# An antibody Fv against an AsnC/Lrp ligand binding domain

The target was the transcription regulator AsnC/Lrp ligand binding domain-containing protein from Thermofilaceae.

Target sequence: MSEKITVYILVNTQVGKEDEVLKAIRSMEFVEEAYVVYGEFDIIAKLKLPALELLEQAVSNIRKMGGVTKTSTLITSSR

Starting Fv, with heavy (H:) and light (L:) chains each numbered sequentially: VH: QVQLQQPGAELVKPGASVKLSCKASGYTFTDYYMNWVKQRPGQGLEWIGNINPYNGETNYNEKFKRKATLTVDTSSSTAYMQLSSLTSDDSAVYYCVRPLRRRENADYWGQGTLVTVSA VL: DIVMTQAAPSVSVTPGESVSISCRSSKSLPPGRRWNYLYWFLQRPGQSPQLLIYRLSNRASGVPDRFSGSGSGTAFTLRISRVEAEDVGVYYCLQMHGGRMTFGAGTKLELK

Predicted structure:
Amino acid sequence: MSEKITVYILVNTQVGKEDEVLKAIRSMEFVEEAYVVYGEFDIIAKLKLPALELLEQAVSNIRKMGGVTKTSTLITSSR
Amino acid sequence: QVQLQQPGAELVKPGASVKLSCKASGYTFTDYYMNWVKQRPGQGLEWIGNINPYNGETNYNEKFKRKATLTVDTSSSTAYMQLSSLTSDDSAVYYCVRPLRRRENADYWGQGTLVTVSA
Amino acid sequence: DIVMTQAAPSVSVTPGESVSISCRSSKSLPPGRRWNYLYWFLQRPGQSPQLLIYRLSNRASGVPDRFSGSGSGTAFTLRISRVEAEDVGVYYCLQMHGGRMTFGAGTKLELK
């Protein structure tokens, strides 16, 4: 059985773009859940990746979204 | 300290183009959209558009889509706005603006560049 | 396409008294968990605009507590108590929506 890798991507957006970006992130492949949050970042997204090699493409896809200004990636050390 | 540096004035002829600069310092240039705002003498503020310095994405007010072109040079942390086919209606002060993030309590405006279109 | 309307082009006030400046949006701002992205700016003669109020009612850094913002739906108000000479200038409301900035036409504050 392959184990999926849990990754969290923290996202900042332009003021007023949070809901549009959230909707786009929630439609992405491998995104298990995502929320607008209150803190240093505007959105947190939880991804379950079949391979770590897919992370760079996922980050690139988020950074191409209109209104995204910054991303930060947290790779879990365990499933 | 966040600073947005703009030249003070530009004198240009009708029909020409001008390229206005906005040099950013004191923050990570690619983390924030850069906005441009027009103010004619004695009049209000109009949003022209913005650009994402990370990927070059632009958004324009429809009124300015055929007038303004926004670009960036990330190696110098500088945003540019080119204004084309200048007329007297283009005489104004042009500001670059880094708007607040959701949790920030301060914004940053350049001092503005006065563009005068005169024969 | 949001239009921001400041119906009064100017207001006059006696120093030490209070004044209110109004702003209306053409669309109701969405309710729920999102914050209201309504801002107020002061532009003093010869200066760049200065932020006073962010997200409807929060004072920007260094702004005195005699400035307060309020409102809901499509109607917004900036209240200035104990008006001083340094408050003279043009007040703009700004709505941020969809990554766009939409300004009101401005309201000039003058002393009587």

All structures and binding effects described here were predicted by computation, and none was measured in a laboratory.

## Contacts from CDR-H1, CDR-L1 and CDR-H3

Round 1 tried H:p.Asp31Trp/L:p.Tyr37Lys. H:Asp31 had formed a salt bridge with target Lys70, while L:Tyr37 lay against target Val15, Gly16 and Glu18 and hydrogen-bonded to that glutamate. Predicted affinity was far lower than for the starting design, which remained the incumbent, or best design so far. No reliable complex emerged. Losing a charge pair and a well-seated ring could both have hurt, but their effects could not be separated.

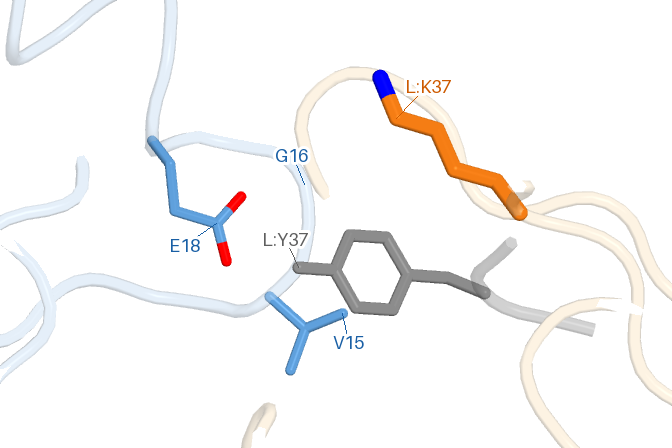
L:p.Tyr37Lys beside target Val15, Gly16 and Glu18, with the old side chain gray, the new one orange and target residues blue. Here and below, any dashes link polar atoms that lie close in one sampled model; only those that persist from model to model count as bonds in the text.

Round 2 made H:p.Arg103Ser, replacing an arginine that rested on target Gly39. The edit was predicted to strengthen binding and was carried forward in a new incumbent. In this model the serine only grazed target Gly39 and Glu40, so added contact did not explain the gain. A small polar residue may have been easier to accommodate against this loop than a long, flexible one.

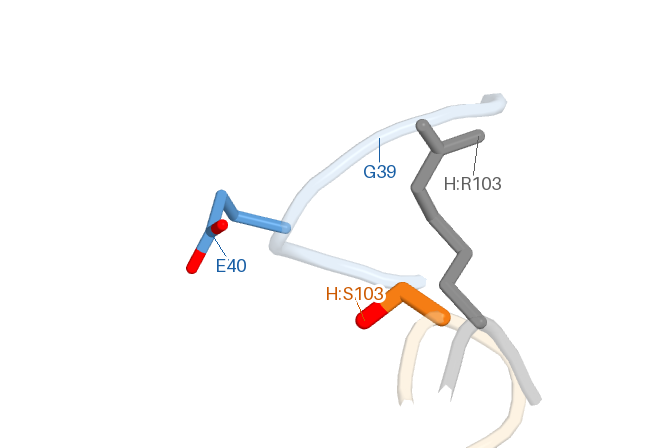
H:p.Arg103Ser with target Gly39 and Glu40.

Round 3 combined H:p.Asn50Ile/H:p.Arg101Glu. H:Asn50 had just reached target Gln14, whereas H:Arg101 leaned on target Asn12 and hydrogen-bonded to Thr69. The pair scored far below the incumbent, and the Fv could not be placed with confidence. A negative charge may have been unwelcome near the target's acidic Glu40 and Asp42, although the isoleucine could also have contributed.

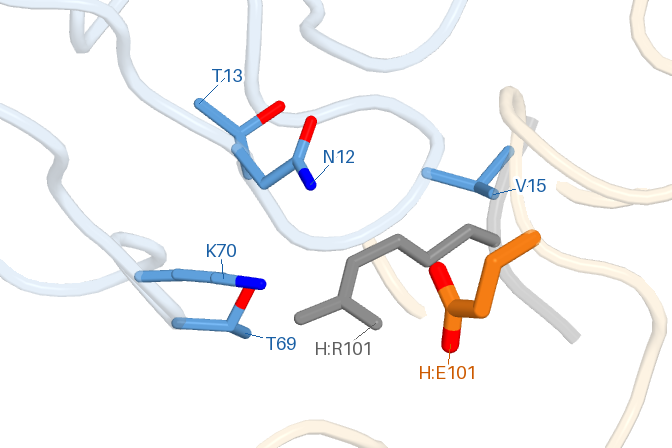
H:p.Arg101Glu among target Asn12, Thr13, Val15, Thr69 and Lys70.

## The target's Gly66 to Lys70 stretch

Round 4 introduced H:p.Tyr33Phe/H:p.Glu57Ser. H:Tyr33 had nestled against target Gln14, Gly67 and Thr69, with a hydrogen bond to the Gly67 backbone, and H:Glu57 had brushed target Gly66 and Gly67. Together the edits were expected to reduce affinity sharply. Phenylalanine kept the packing but lost the bond, and serine made no lasting contact. The missing hydroxyl was a plausible cause, though it was not tested alone.

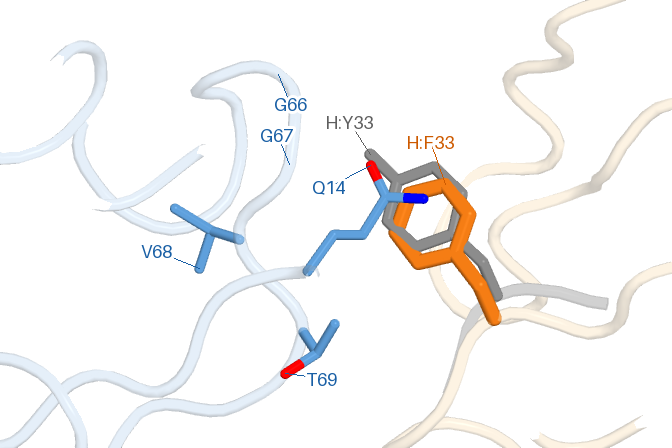
H:p.Tyr33Phe against target Gln14 and Gly66 through Thr69.

Round 5 tested H:p.Asp31Val, at an aspartate that packed against target Lys70 in the incumbent. This was predicted to weaken binding greatly. Valine still touched Lys70, and its backbone hydrogen-bonded to target Thr69. Further hydrogen bonds joined H:Tyr54 to target Arg63, and H:Arg101 to target Asn12 and the Glu40 backbone. These gains left the decline unexplained, but an acidic side chain near the lysine may have mattered even without a steady salt bridge.

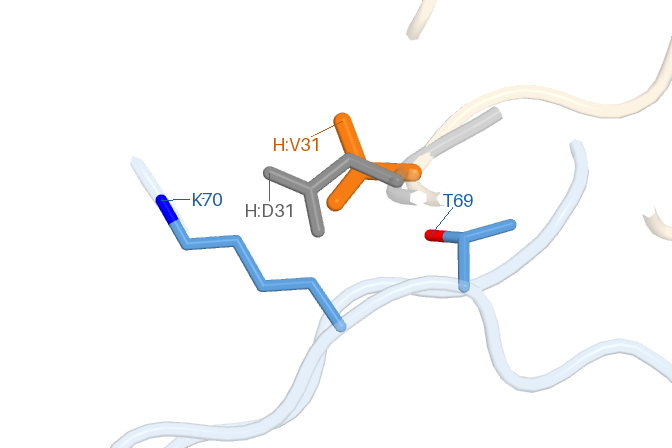
H:p.Asp31Val next to target Thr69 and Lys70.

## The loops around target Tyr38

In round 6, L:p.Arg34Leu replaced an arginine in faint contact with target Asp19 and Tyr38. The variant scored far below the incumbent. The leucine's backbone hydrogen-bonded to Tyr38, and the Fv sat differently on the target. Since the arginine had paired with Asp19 in the starting model, it may have helped orient the loop in a way that a short hydrophobic residue could not.

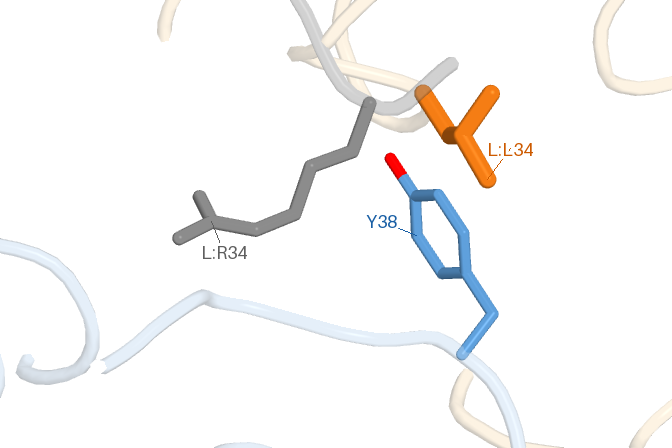
L:p.Arg34Leu near target Tyr38, with the old binder laid onto the new pose.

Round 7 applied H:p.Leu100Val/H:p.Arg102Ser. H:Leu100 had skimmed target Val15, while H:Arg102 made a salt bridge with target Asp42 and a hydrogen bond to the Val37 backbone. Predicted affinity was much lower. Valine kept the marginal contact and L:Arg34 settled onto target Tyr38, but serine managed only a hydrogen bond to Asp42. It probably lacked the charge and reach to hold both of arginine's partners, though the valine may have shared the blame.

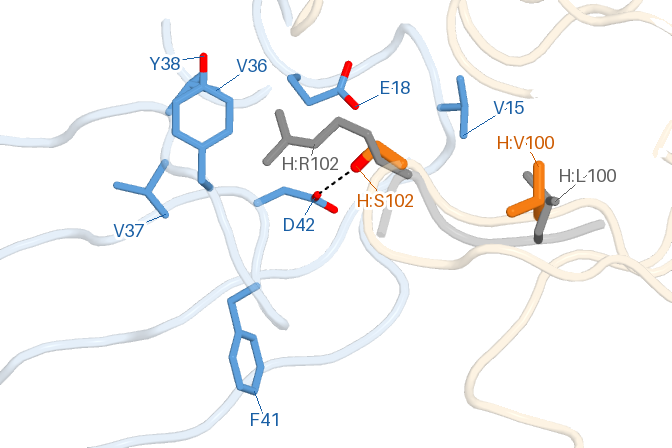
H:p.Leu100Val/H:p.Arg102Ser with target residues including Val15, Val37, Tyr38 and Asp42.

Round 8 paired L:p.Arg34Lys/L:p.Tyr37Phe. The arginine had lightly touched target Asp19 and Tyr38, and the tyrosine had covered target Val15, Gly16 and Glu18, hydrogen-bonding to the last. The edits were predicted to diminish binding. In an altered pose, lysine had no stable partner and phenylalanine only brushed target Tyr38. The hydroxyl's bond to Glu18 may have held the ring in place, but an edit at L:Arg34 alone had also shifted the pose.

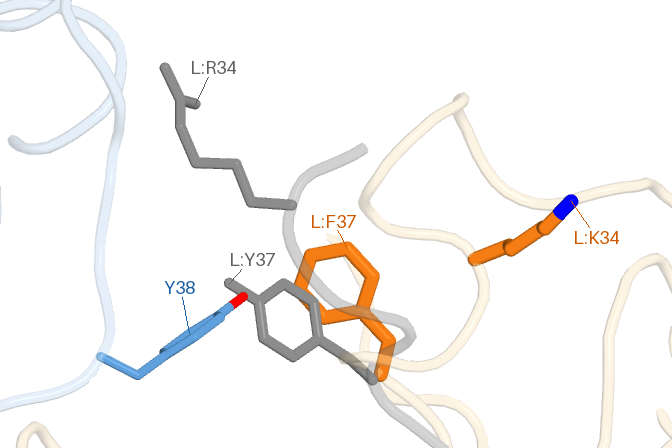
L:p.Arg34Lys/L:p.Tyr37Phe near target Tyr38, with the old binder superimposed on the new pose.

## CDR-H2 and the helix at target Arg63

Round 9 made H:p.Tyr54Phe, removing the hydroxyl from a ring that lay against target Arg63. The variant scored below the incumbent. Phenylalanine packed against the same residue, so the contacts offered no clear explanation. A polar group may have been preferable beside the charged arginine.

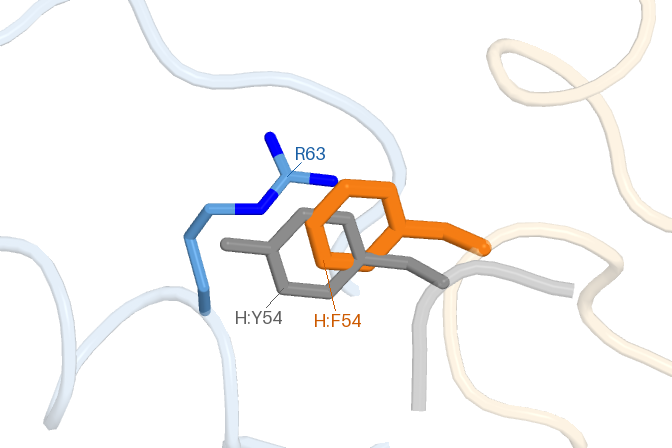
H:p.Tyr54Phe alongside target Arg63.

Round 10 tried H:p.Tyr54Asp/H:p.Asn55Trp. The tyrosine had rested on target Arg63, which the asparagine scarcely reached. The pair was expected to enhance affinity and joined H:Ser103 in the new incumbent. Aspartate formed a salt bridge with Arg63, while tryptophan hydrogen-bonded to that residue's backbone and packed against target Lys64. Charge pairing and a broad ring along the lysine's hydrocarbon stem likely suited this basic patch, although this round could not apportion the credit.

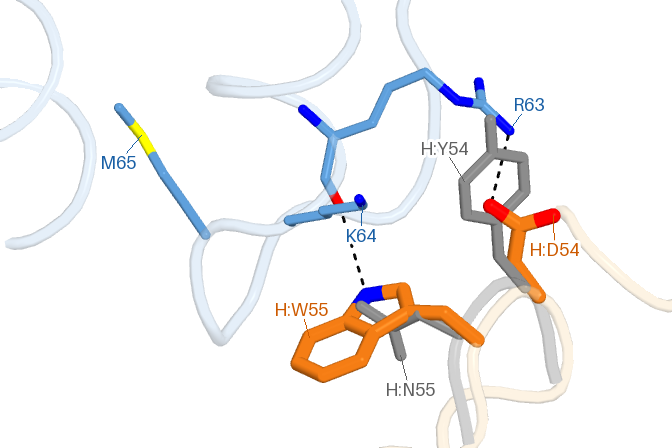
H:p.Tyr54Asp/H:p.Asn55Trp with target Arg63, Lys64 and Met65.

## Around target Gln14 and Val15

Round 11 brought in H:p.Leu100Tyr/H:p.Arg101Gln. The leucine had grazed target Val15, and the arginine had packed against target Asn12 while hydrogen-bonding to Thr69. The combination was predicted to weaken binding severely. Glutamine retained the Thr69 bond but not the Asn12 packing, and tyrosine touched Val15 no more than leucine had. On this evidence, either the lost packing or the added bulk could have been responsible.

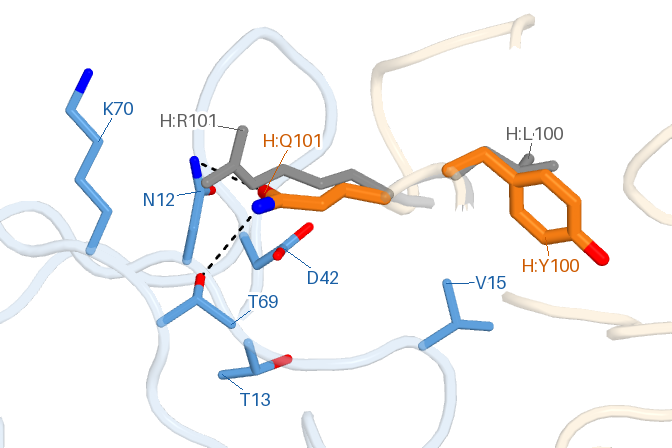
H:p.Leu100Tyr/H:p.Arg101Gln amid target residues including Asn12, Val15, Asp42 and Thr69.

Round 12 tested H:p.Tyr33His/L:p.Tyr39Asp. H:Tyr33 had contacted target Gln14, Gly67 and Thr69 and bonded to the Gly67 backbone, while L:Tyr39 just reached target Val15. Predicted affinity was far lower. Histidine kept only the Gln14 packing, and aspartate made no persistent contact. Elsewhere, H:Asp31 gained a salt bridge to target Lys70, and H:Glu57 engaged target Gly66 and the Gly67 backbone. These additions apparently could not offset a smaller ring at H:33, a new charge near hydrophobic Val15, or both.

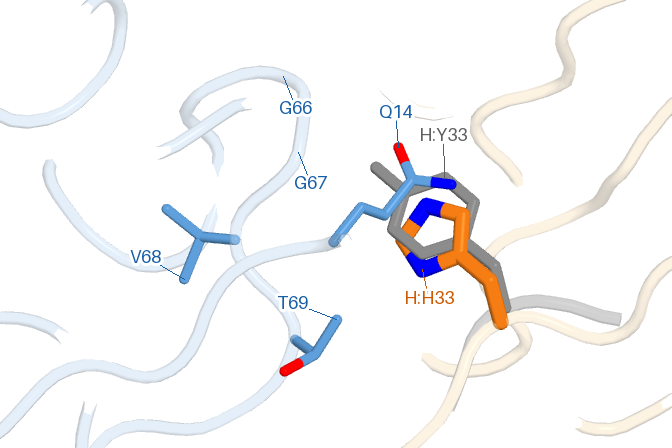
H:p.Tyr33His facing target Gln14 and Gly66 through Thr69.

Round 13 introduced H:p.Asn50Arg/H:p.Leu100Arg, at residues that had made only glancing contact with target Gln14 and Val15, respectively. The design scored far below the incumbent and yielded no dependable pose. Two long, charged side chains may have crowded the interface or disturbed the loops, since light contact does not guarantee spare room.

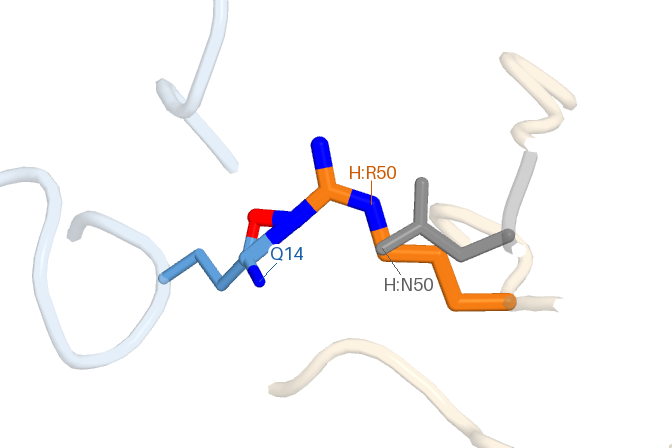
H:p.Asn50Arg close to target Gln14.

## Across the heavy-chain loops

Round 14 applied the reversion H:p.Trp55Asn, removing the tryptophan that bonded to the target's Arg63 backbone and lay along Lys64. It was expected to reduce affinity greatly. Asparagine merely brushed both residues. Because H:Asp54 stayed in place, this round isolated the tryptophan and suggested that its contacts were central to the gain in round 10.

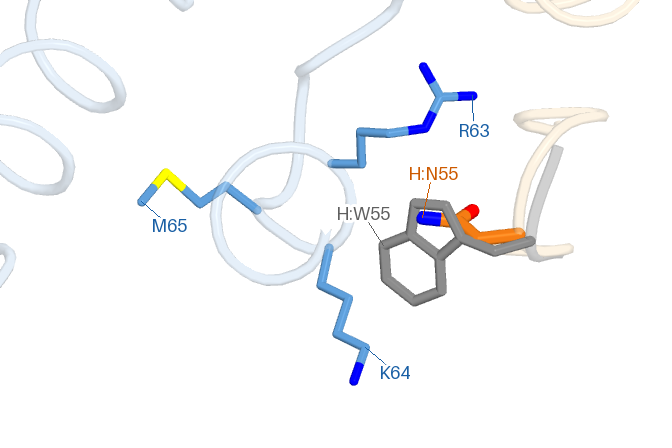
H:p.Trp55Asn beside target Arg63, Lys64 and Met65.

Round 15 made H:p.Arg102Tyr. The arginine had packed and formed a salt bridge with target Asp42, also bonding to the Val37 backbone. The edit was predicted to diminish binding steeply. Tyrosine instead lay against target Tyr38. H:Arg101 switched its hydrogen bond from target Thr69 to Asn12, and H:Asp31 gained bonds to target Thr69 and Lys70. Meanwhile, L:Arg33 lost its salt bridge to target Asp19, and L:Trp35 lost its packing against Tyr38. The ring therefore seemed both to forfeit a charged anchor and to unsettle CDR-L1.

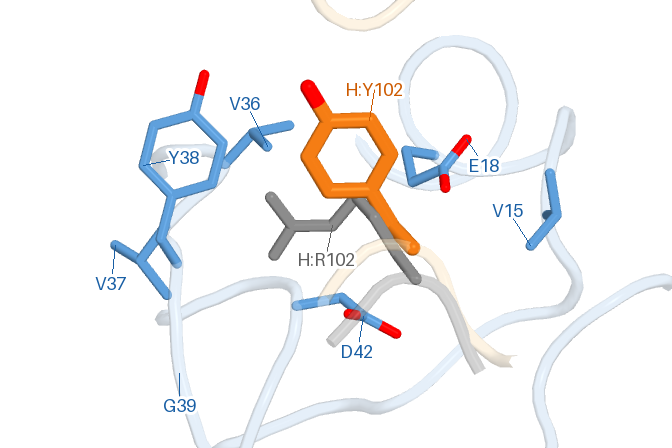
H:p.Arg102Tyr with target residues including Val36, Val37, Tyr38 and Asp42.

Round 16 combined H:p.Asp31Thr/L:p.Met96Tyr, where aspartate had rested against target Lys70 and methionine against target Val15. Predicted affinity was lower. Threonine only skimmed target Thr69, while tyrosine kept the Val15 contact. H:Arg101 traded its Thr69 bond for links to target Asn12, Glu40 and Asp42, H:Arg102 lost its packing against Asp42, and L:Gly99 lost a backbone bond to Val15. Removing the acid or enlarging the residue beside Val15 could each have been costly.

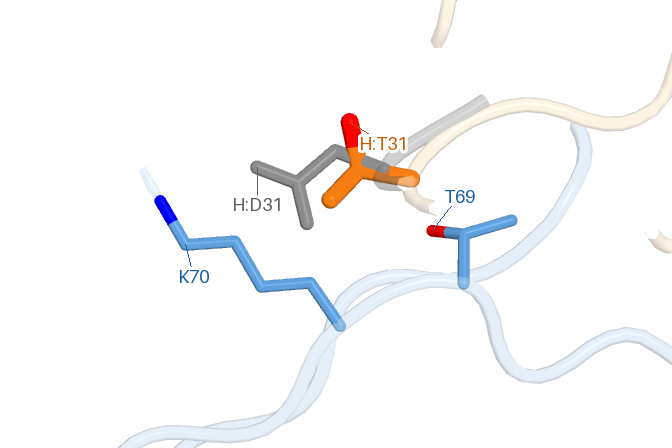
H:p.Asp31Thr by target Thr69 and Lys70.

Round 17 tried H:p.Arg101Gln alone, replacing the arginine that leaned on target Asn12 and bonded to Thr69. Predicted affinity was essentially unchanged, and the incumbent was retained. Glutamine hydrogen-bonded to both residues, suggesting that a positive charge was dispensable here. The large loss in round 11 therefore probably came from H:p.Leu100Tyr, alone or through its combination with glutamine.

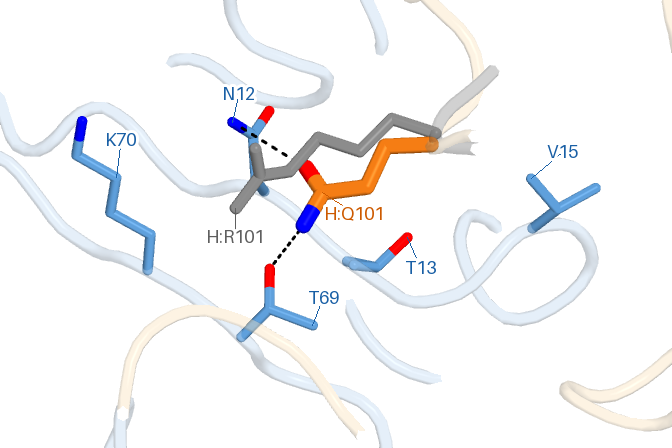
H:p.Arg101Gln among target Asn12, Thr13, Val15, Thr69 and Lys70.

## The whole interface

The best design overall was the incumbent from round 10, carrying H:p.Tyr54Asp/H:p.Asn55Trp/H:p.Arg103Ser. Its predicted affinity was far higher than that of the starting Fv, and its interface was modelled with confidence.

Final sequence: VH: QVQLQQPGAELVKPGASVKLSCKASGYTFTDYYMNWVKQRPGQGLEWIGNINPDWGETNYNEKFKRKATLTVDTSSSTAYMQLSSLTSDDSAVYYCVRPLRRSENADYWGQGTLVTVSA VL: DIVMTQAAPSVSVTPGESVSISCRSSKSLPPGRRWNYLYWFLQRPGQSPQLLIYRLSNRASGVPDRFSGSGSGTAFTLRISRVEAEDVGVYYCLQMHGGRMTFGAGTKLELK

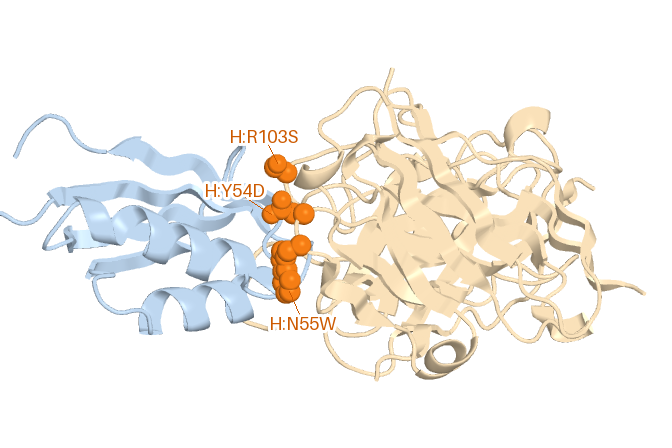
The final complex, with the target pale blue, the binder pale orange and the side chains that differ from the start as orange spheres.

The predictions favored a large aromatic residue at H:55 against target Arg63 and Lys64, accompanied by an aspartate at H:54 whose separate benefit was not established. At the target's Val37 to Asp42 stretch, they favored arginine at H:102 for its charge and reach, with a small serine at H:103 that bonded to the Gly39 backbone in the final model. Aspartate was preferred at H:31 near target Lys70, while H:101 accepted either arginine or glutamine as a hydrogen-bonding partner for target Thr69.

The favored designs also kept tyrosines at H:33 and L:37, each combining packing with a hydrogen bond, although both were edited only in pairs. On the light chain, L:Arg33, L:Arg34 and L:Trp35 together engaged target Asp19, Val36 and Tyr38, while L:Met96 and the backbones of L:Gly98 and L:Gly99 held target Val15 and Gly16.

The predictions argued against stripping the tyrosine hydroxyls, removing the charges at H:31, H:102 or L:34, and probably adding bulk at H:100. Neither a conservative edit nor extra hydrogen bonds ensured higher predicted affinity. This target favored a binder that kept its polar anchors and extended its contact along the basic helix.